# Nanobody variants against a UxaA family hydrolase

Target, a UxaA family hydrolase from Variovorax (possibly a single domain): MKRSIRLAAEDNVAIAFEEIVPDDWVECASIALRASSLVPFGHKIALVDIPKGQPVFRYGVPIGFTLSDVPSGAHVHSHNLCTYFLDHQ

Starting nanobody: QVQLQESGGGLVQPGGSLRLSCAASGSSISRYYVGWYRQAPGKQREPVAISARNGITAYAEPVKGRFTISRDNAQNKVYLQMNSLKPEDTAVYYCWLYNPRTHAASWGQGTQVTVSS

Predicted starting complex, target first:
Amino acid sequence: MKRSIRLAAEDNVAIAFEEIVPDDWVECASIALRASSLVPFGHKIALVDIPKGQPVFRYGVPIGFTLSDVPSGAHVHSHNLCTYFLDHQ
Amino acid sequence: QVQLQESGGGLVQPGGSLRLSCAASGSSISRYYVGWYRQAPGKQREPVAISARNGITAYAEPVKGRFTISRDNAQNKVYLQMNSLKPEDTAVYYCWLYNPRTHAASWGQGTQVTVSS
Repeated sequence: MKRSIRLAAEDNVAIAFEEIVPDDWVECASIALRASSLVPFGHKIALVDIPKGQPVFRYGVPIGFTLSDVPSGAHVHSHNLCTYFLDHQ
Repeated sequence: QVQLQESGGGLVQPGGSLRLSCAASGSSISRYYVGWYRQAPGKQREPVAISARNGITAYAEPVKGRFTISRDNAQNKVYLQMNSLKPEDTAVYYCWLYNPRTHAASWGQGTQVTVSS
């Protein structure tokens, strides 16, 4: 299985710990999911279905929102994620 | 189950301010990410602001610097302070809670904000 890491328990994405190609089985903690797209090393993969306009969380931080429906196992990047302007206060 | 009720919408002139409130019942908002979405006529519903459980806030680009989200976990309320309002801010505004454990969202029924001269 290809490896990924969820940086915080609340995250709906994991970080690819190696290059993932379509149809790879990907492990994240105790969860296994099937990749539906190419996910480069260090990029995000969706752990659950993320409906259009919903936030993406990385390390518990709402880093942006989806521009389209993103199915579990899909690459999450600038083509389907619009970033928020964070306020750390 | 969580129920949400927005208030504070209305008609305001460009450059004006409004404060939206969202009262939650059925669960403590401390367990949730909270936020606001809006939907203008003929457009898709879009995110406006989010408050994470740890106090981090995030804003969509069109409202950054003008809108401020806050939460009051003790009163079980979420707020949106909207300043320097523009006609393009005209929309129905929805309170939103997100359960990070189940990845499920809850929505209010919405409050109308109209910005026009």

The site spanned a loop around target E10, a stretch including target P55, F57, G60 and P62, and the C-terminal strand after target Y84. Binder CDR2 paired with that strand, while binder Y33, R53 and P100 gathered around target E10. Numbering is sequential along each chain, not by an antibody scheme.

Every structure and outcome here reflects a prediction model's view of the interface, and none was measured. Each variant was made from, and compared with, the best binder so far, called the parent.

## The strand pairing and the E10 loop

With Y to E at position 59, computed binding went down. Binder Y59 had formed a backbone hydrogen bond with target F85, and the variant could not be placed reliably. Glutamate can make the same bond, so the aromatic side chain may have helped hold the strand in shape.

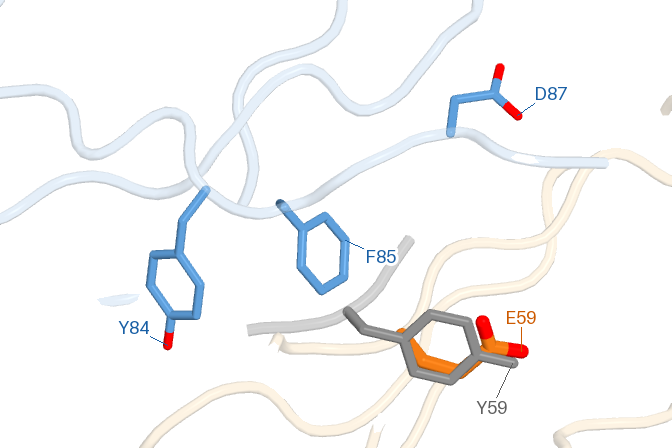
Y to E at position 59 near target Y84, F85 and D87, with the old side chain gray, the new one orange and target residues blue. Throughout, dashed lines are the polar contacts of just the one model drawn; the text goes by what most predictions agree on, which may be fewer bonds.

Combining A to D at position 58 with P to L at position 100 was predicted to diminish binding greatly. Binder A58 had rested against target Y84 and L86, and binder P100 against target E10. No dependable complex emerged. A charge in that hydrophobic patch was a plausible cause, but neither mutation was tested alone.

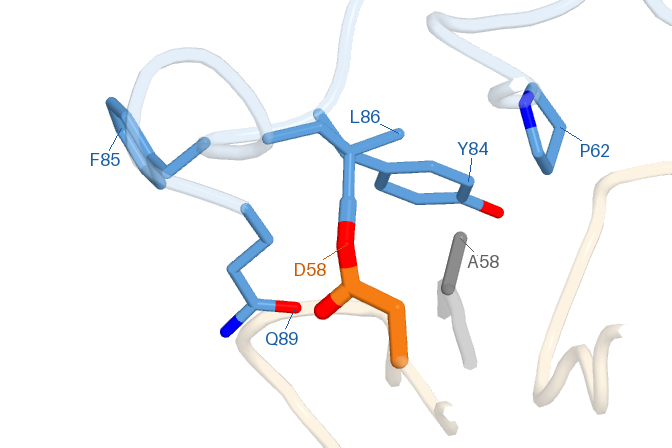
A to D at position 58 near target P62, Y84 and L86.

G to A at position 55 with Y to H at position 98 left computed binding about the same, and neither was kept. Binder position 55 had no consistent contact either way, and histidine took over the tyrosine's packing against target F57, suggesting that a smaller ring could serve.

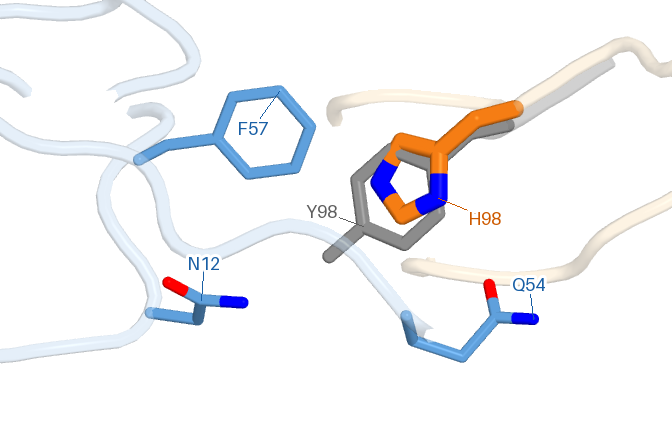
Y to H at position 98 near target N12, Q54 and F57.

The variant with Y to F at position 33 and R to H at position 53 was expected to be a weaker binder. Binder Y33 had hydrogen-bonded to target E10 and the backbone of target G60, while binder R53 had formed a salt bridge with that same glutamate. The new arrangement was uncertain, and the two effects could not be separated.

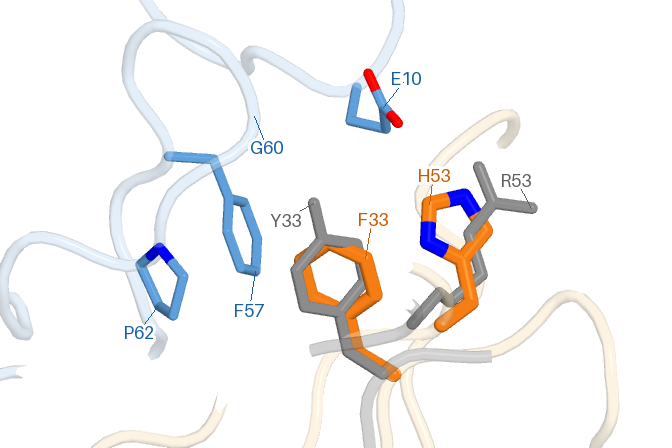
Y to F at position 33 and R to H at position 53 near target E10, F57 and G60.

T to I at position 57 made little difference to predicted binding, so the parent stayed. Backbone pairing with target D87 survived, while a second hydrogen bond to that residue gave way to packing, apparently an even trade.

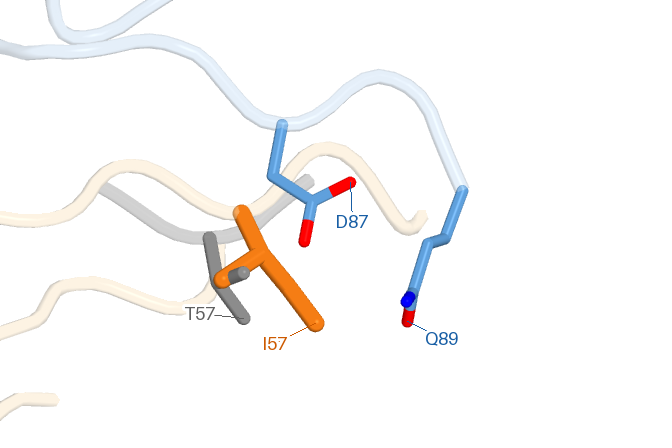
T to I at position 57 near target D87 and Q89.

Y to L at position 33 plus Y to D at position 59 was predicted to diminish binding. The model found no clear placement. Leucine lacked the ring that had lain against target E10 and F57, and aspartate is a poor strand former to set opposite target F85, so either could have contributed.

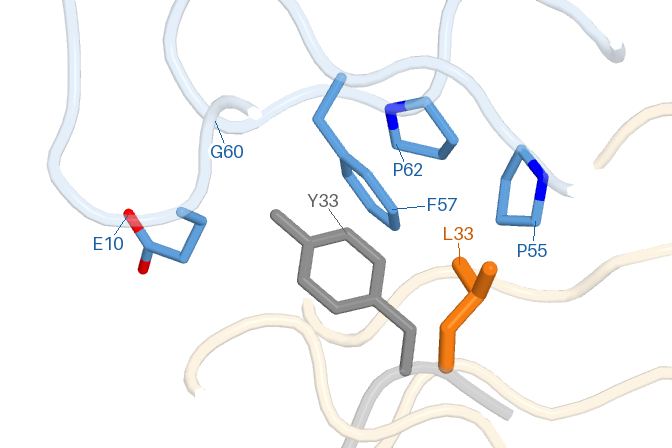
Y to L at position 33 near target E10, F57 and G60.

When T to I at position 57 came with P to W at position 100, computed binding went up sharply, and this variant became the parent. Binder W100 covered target A9 as well as E10. Binder I57 reached target Q89, whose backbone now paired with binder G55, although hydrogen bonds to target E10 and Q54 were lost. Since the isoleucine alone had been neutral, the broad tryptophan ring probably drove the gain, by itself or in concert with it.

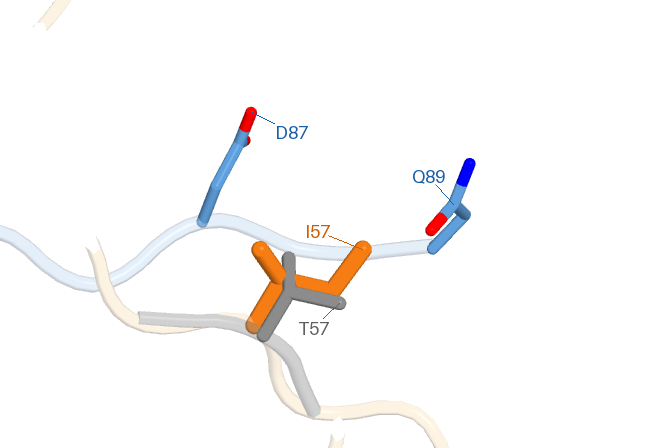
T to I at position 57 near target D87 and Q89.

## The F57 and G60 surface and neighbouring CDR2

Y to F at position 33 with H to L at position 103 was expected to give a much weaker binder. The mutations removed the hydroxyl that bonded to target G60 and replaced the histidine lying against target V48. The resulting complex was too uncertain to show which mattered more.

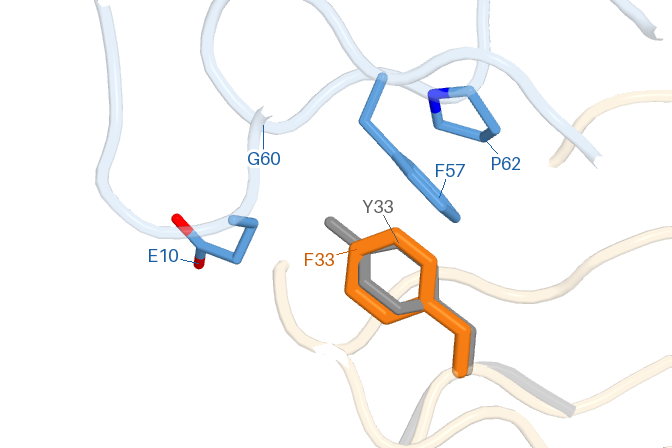
Y to F at position 33 near target E10, F57 and G60.

Y to F at position 33 with I to N at position 57 was predicted to boost binding, and both were carried forward. Binder F33 still touched target E10 and F57 but lacked the bond to G60, and binder N57 kept only the backbone pairing with target D87. Binder A52 and A58 gained contact with target P62, and binder I56 with target L86, so CDR2 may have settled more closely.

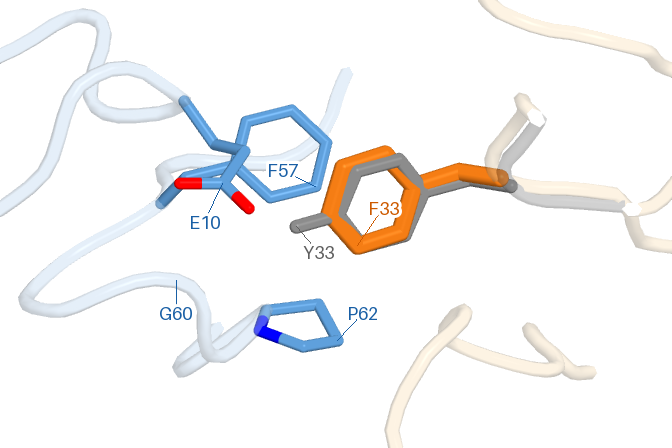
Y to F at position 33 near target F57, G60 and P62.

After G to Q at position 55 and A to F at position 58, computed binding went down steeply. Binder position 55 lost its backbone bond with target Q89. Binder F58 lay against target V61, P62 and L86 but left Y84, and binder I50, A52 and I56 each lost packing. The ring may have crowded its neighbours, or the turn may have needed more flexibility than glutamine allowed.

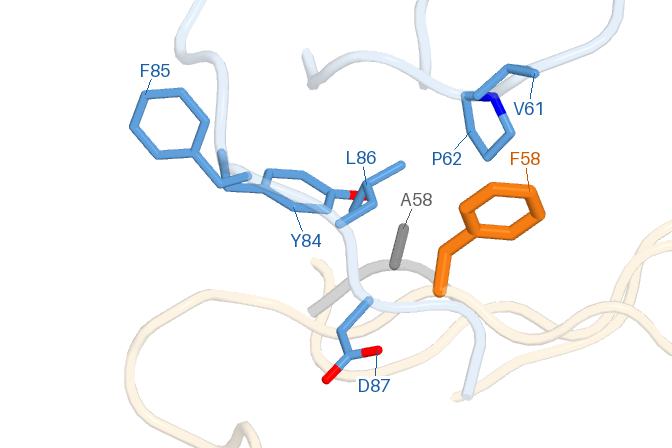
A to F at position 58 near target V61, P62, Y84 and L86.

Y to W at position 59 was predicted to diminish binding greatly. The backbone bond with target F85 remained, and the indole added contact with target D87, so the contacts did not explain the loss.

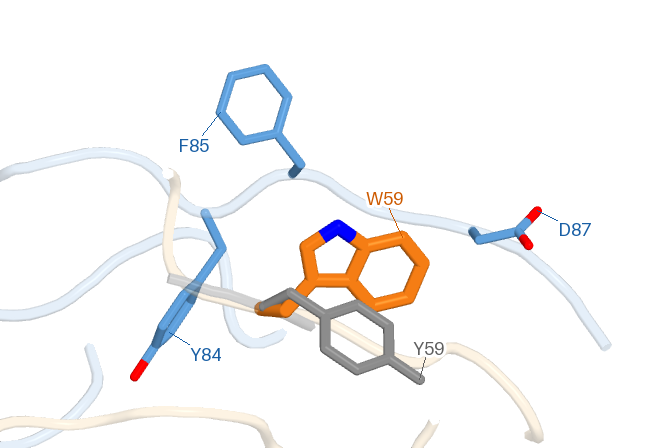
Y to W at position 59 near target F85 and D87.

The variant carrying F to W at position 33 and I to Y at position 56 was expected to be a far weaker binder. Binder W33 reached target P55, but binder I50 came away from target P55 and P62, and binder Y98 from target F57. Binder Y56 also lacked the isoleucine's contact with target L86. The added bulk seemed to displace existing packing.

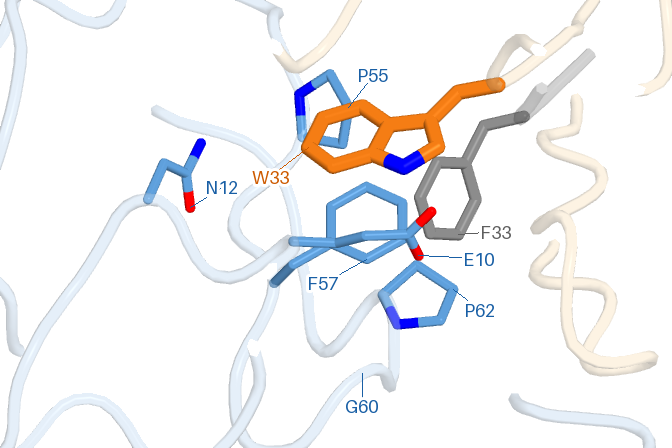
F to W at position 33 near target E10, P55 and F57.

With I to H at position 56 and Y to T at position 98, computed binding went far down. Binder I56 had nestled among target V61, L86 and H88, and binder Y98 against target F57. Both replacements offered less hydrophobic surface, a possible cause, though there was no trustworthy structure to inspect.

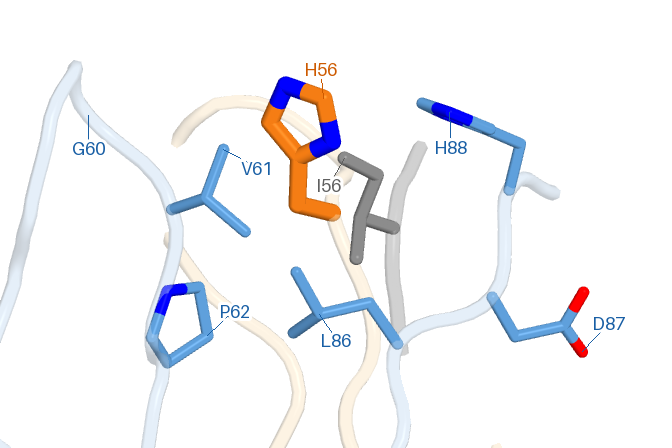
I to H at position 56 near target V61, L86 and H88.

Y to F at position 59 with W to Y at position 100 left predicted binding essentially unchanged, and the parent was retained. Binder F59 kept the pairing with target F85, and binder Y100 still covered target A9 and E10. Both positions appeared to accept these related aromatics.

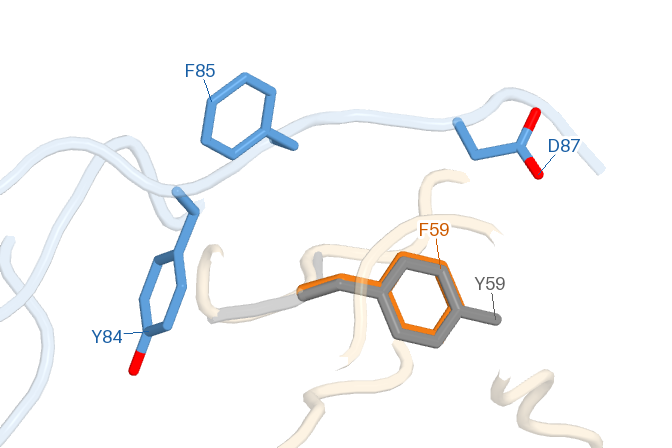
Y to F at position 59 near target F85 and D87.

F to Y at position 33 was predicted to boost binding and gave the new parent. The restored hydroxyl again bonded to the backbone of target G60, the likely source of the gain. This design differed from the earlier I57 parent only by binder N57, implying that asparagine had been responsible for the previous improvement, despite the phenylalanine.

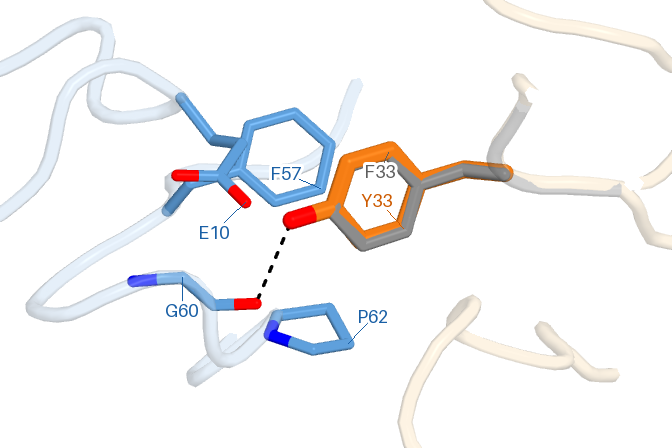
F to Y at position 33 near target E10, F57 and G60.

## The CDR2 turn and the target's C terminus

I to A at position 56 with N to T at position 57 sent computed binding sharply down. Binder A56 gave up the packing against target V61, L86 and H88 and only grazed Q89. Binder T57 still paired with target D87, but binder G55 lost its bond to target Q89. Threonine had been tolerated earlier, making the missing isoleucine the likelier cause.

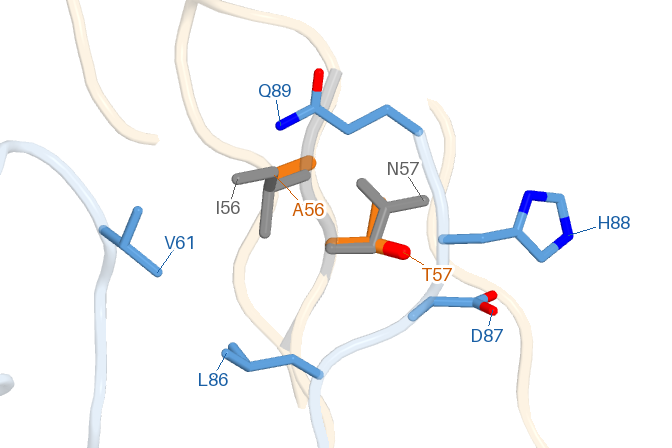
I to A at position 56 and N to T at position 57 near target V61, L86, D87 and H88.

N to Y at position 57 together with H to T at position 103 was expected to make a weaker binder. Binder Y57 kept the backbone pairing and touched target Q89, but binder T103 no longer held target V48. Binder W96 also lost its hydrogen bond to target Q54. Loosening on the CDR3 side may have outweighed the new contact.

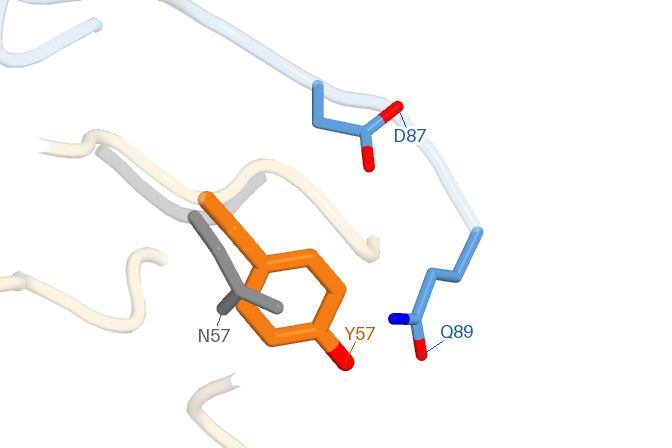
N to Y at position 57 near target D87 and Q89.

With R to H at position 53 and N to R at position 57, computed binding went up, and both mutations were kept. Binder H53 replaced the salt bridge to target E10 with a hydrogen bond and packing. Binder R57 lay along target D87 and Q89 and formed a salt bridge with the aspartate, while binder N54 gained a bond to the backbone of target G60. A positive charge plausibly suited this acidic spot, though neither mutation was isolated.

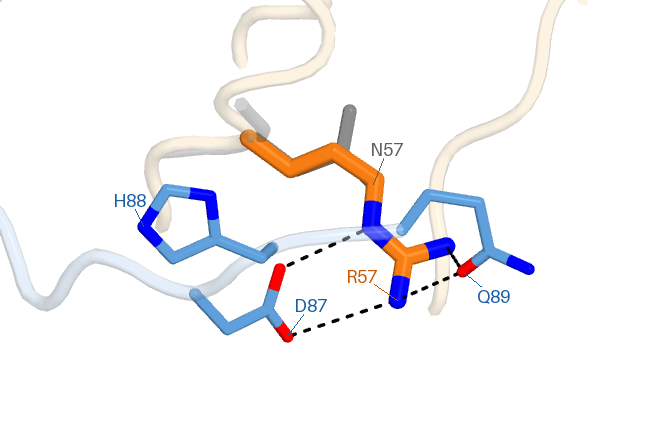
N to R at position 57 near target D87, H88 and Q89.

Y to A at position 33 plus N to L at position 54 was predicted to diminish binding severely. Binder A33 still touched target F57 but not E10, and binder L54 merely brushed target H88. Neither side chain could hydrogen-bond to target G60, which probably left its backbone without a partner.

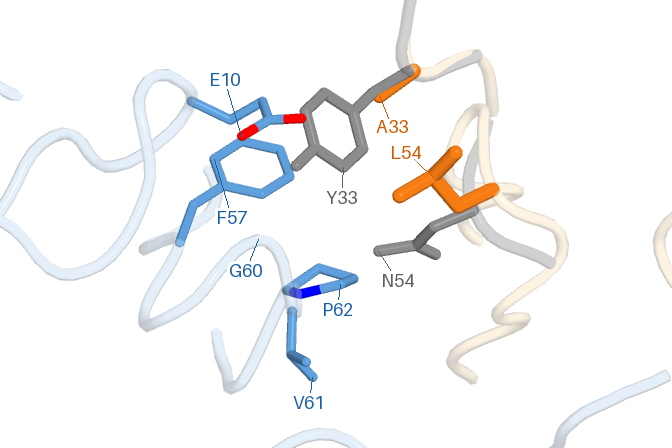
Y to A at position 33 and N to L at position 54 near target E10, F57 and G60.

## The whole interface

The best design carried R to H at position 53, T to R at position 57 and P to W at position 100. It was expected to be a much stronger binder than the starting nanobody, and its interface was modelled with confidence.

Final sequence: QVQLQESGGGLVQPGGSLRLSCAASGSSISRYYVGWYRQAPGKQREPVAISAHNGIRAYAEPVKGRFTISRDNAQNKVYLQMNSLKPEDTAVYYCWLYNWRTHAASWGQGTQVTVSS

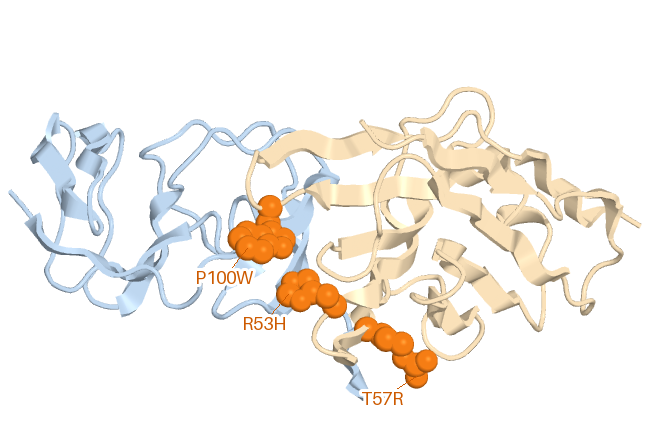
The final complex, with the target pale blue, the binder pale orange and side chains that differ from the start as orange spheres.

The predictions favored a binder whose backbone at positions 55, 57 and 59 paired with target Q89, D87 and F85. Along that strand they favored a small residue at 55, isoleucine at 56, alanine at 58, and tyrosine or phenylalanine at 59. Position 57 accepted several side chains, with arginine doing best in company with histidine at 53.

Elsewhere, they favored tyrosine at 33 and asparagine at 54 for the backbone of target G60, a ring at 98 against target F57, tryptophan or tyrosine at 100 over target A9 and E10, and histidine at 103 beside target V48. They argued against glutamate or tryptophan at 59. On the less direct evidence of paired mutations, they also argued against acid or bulk at 58, tryptophan or a non-aromatic residue at 33, and replacing binder I56 or H103.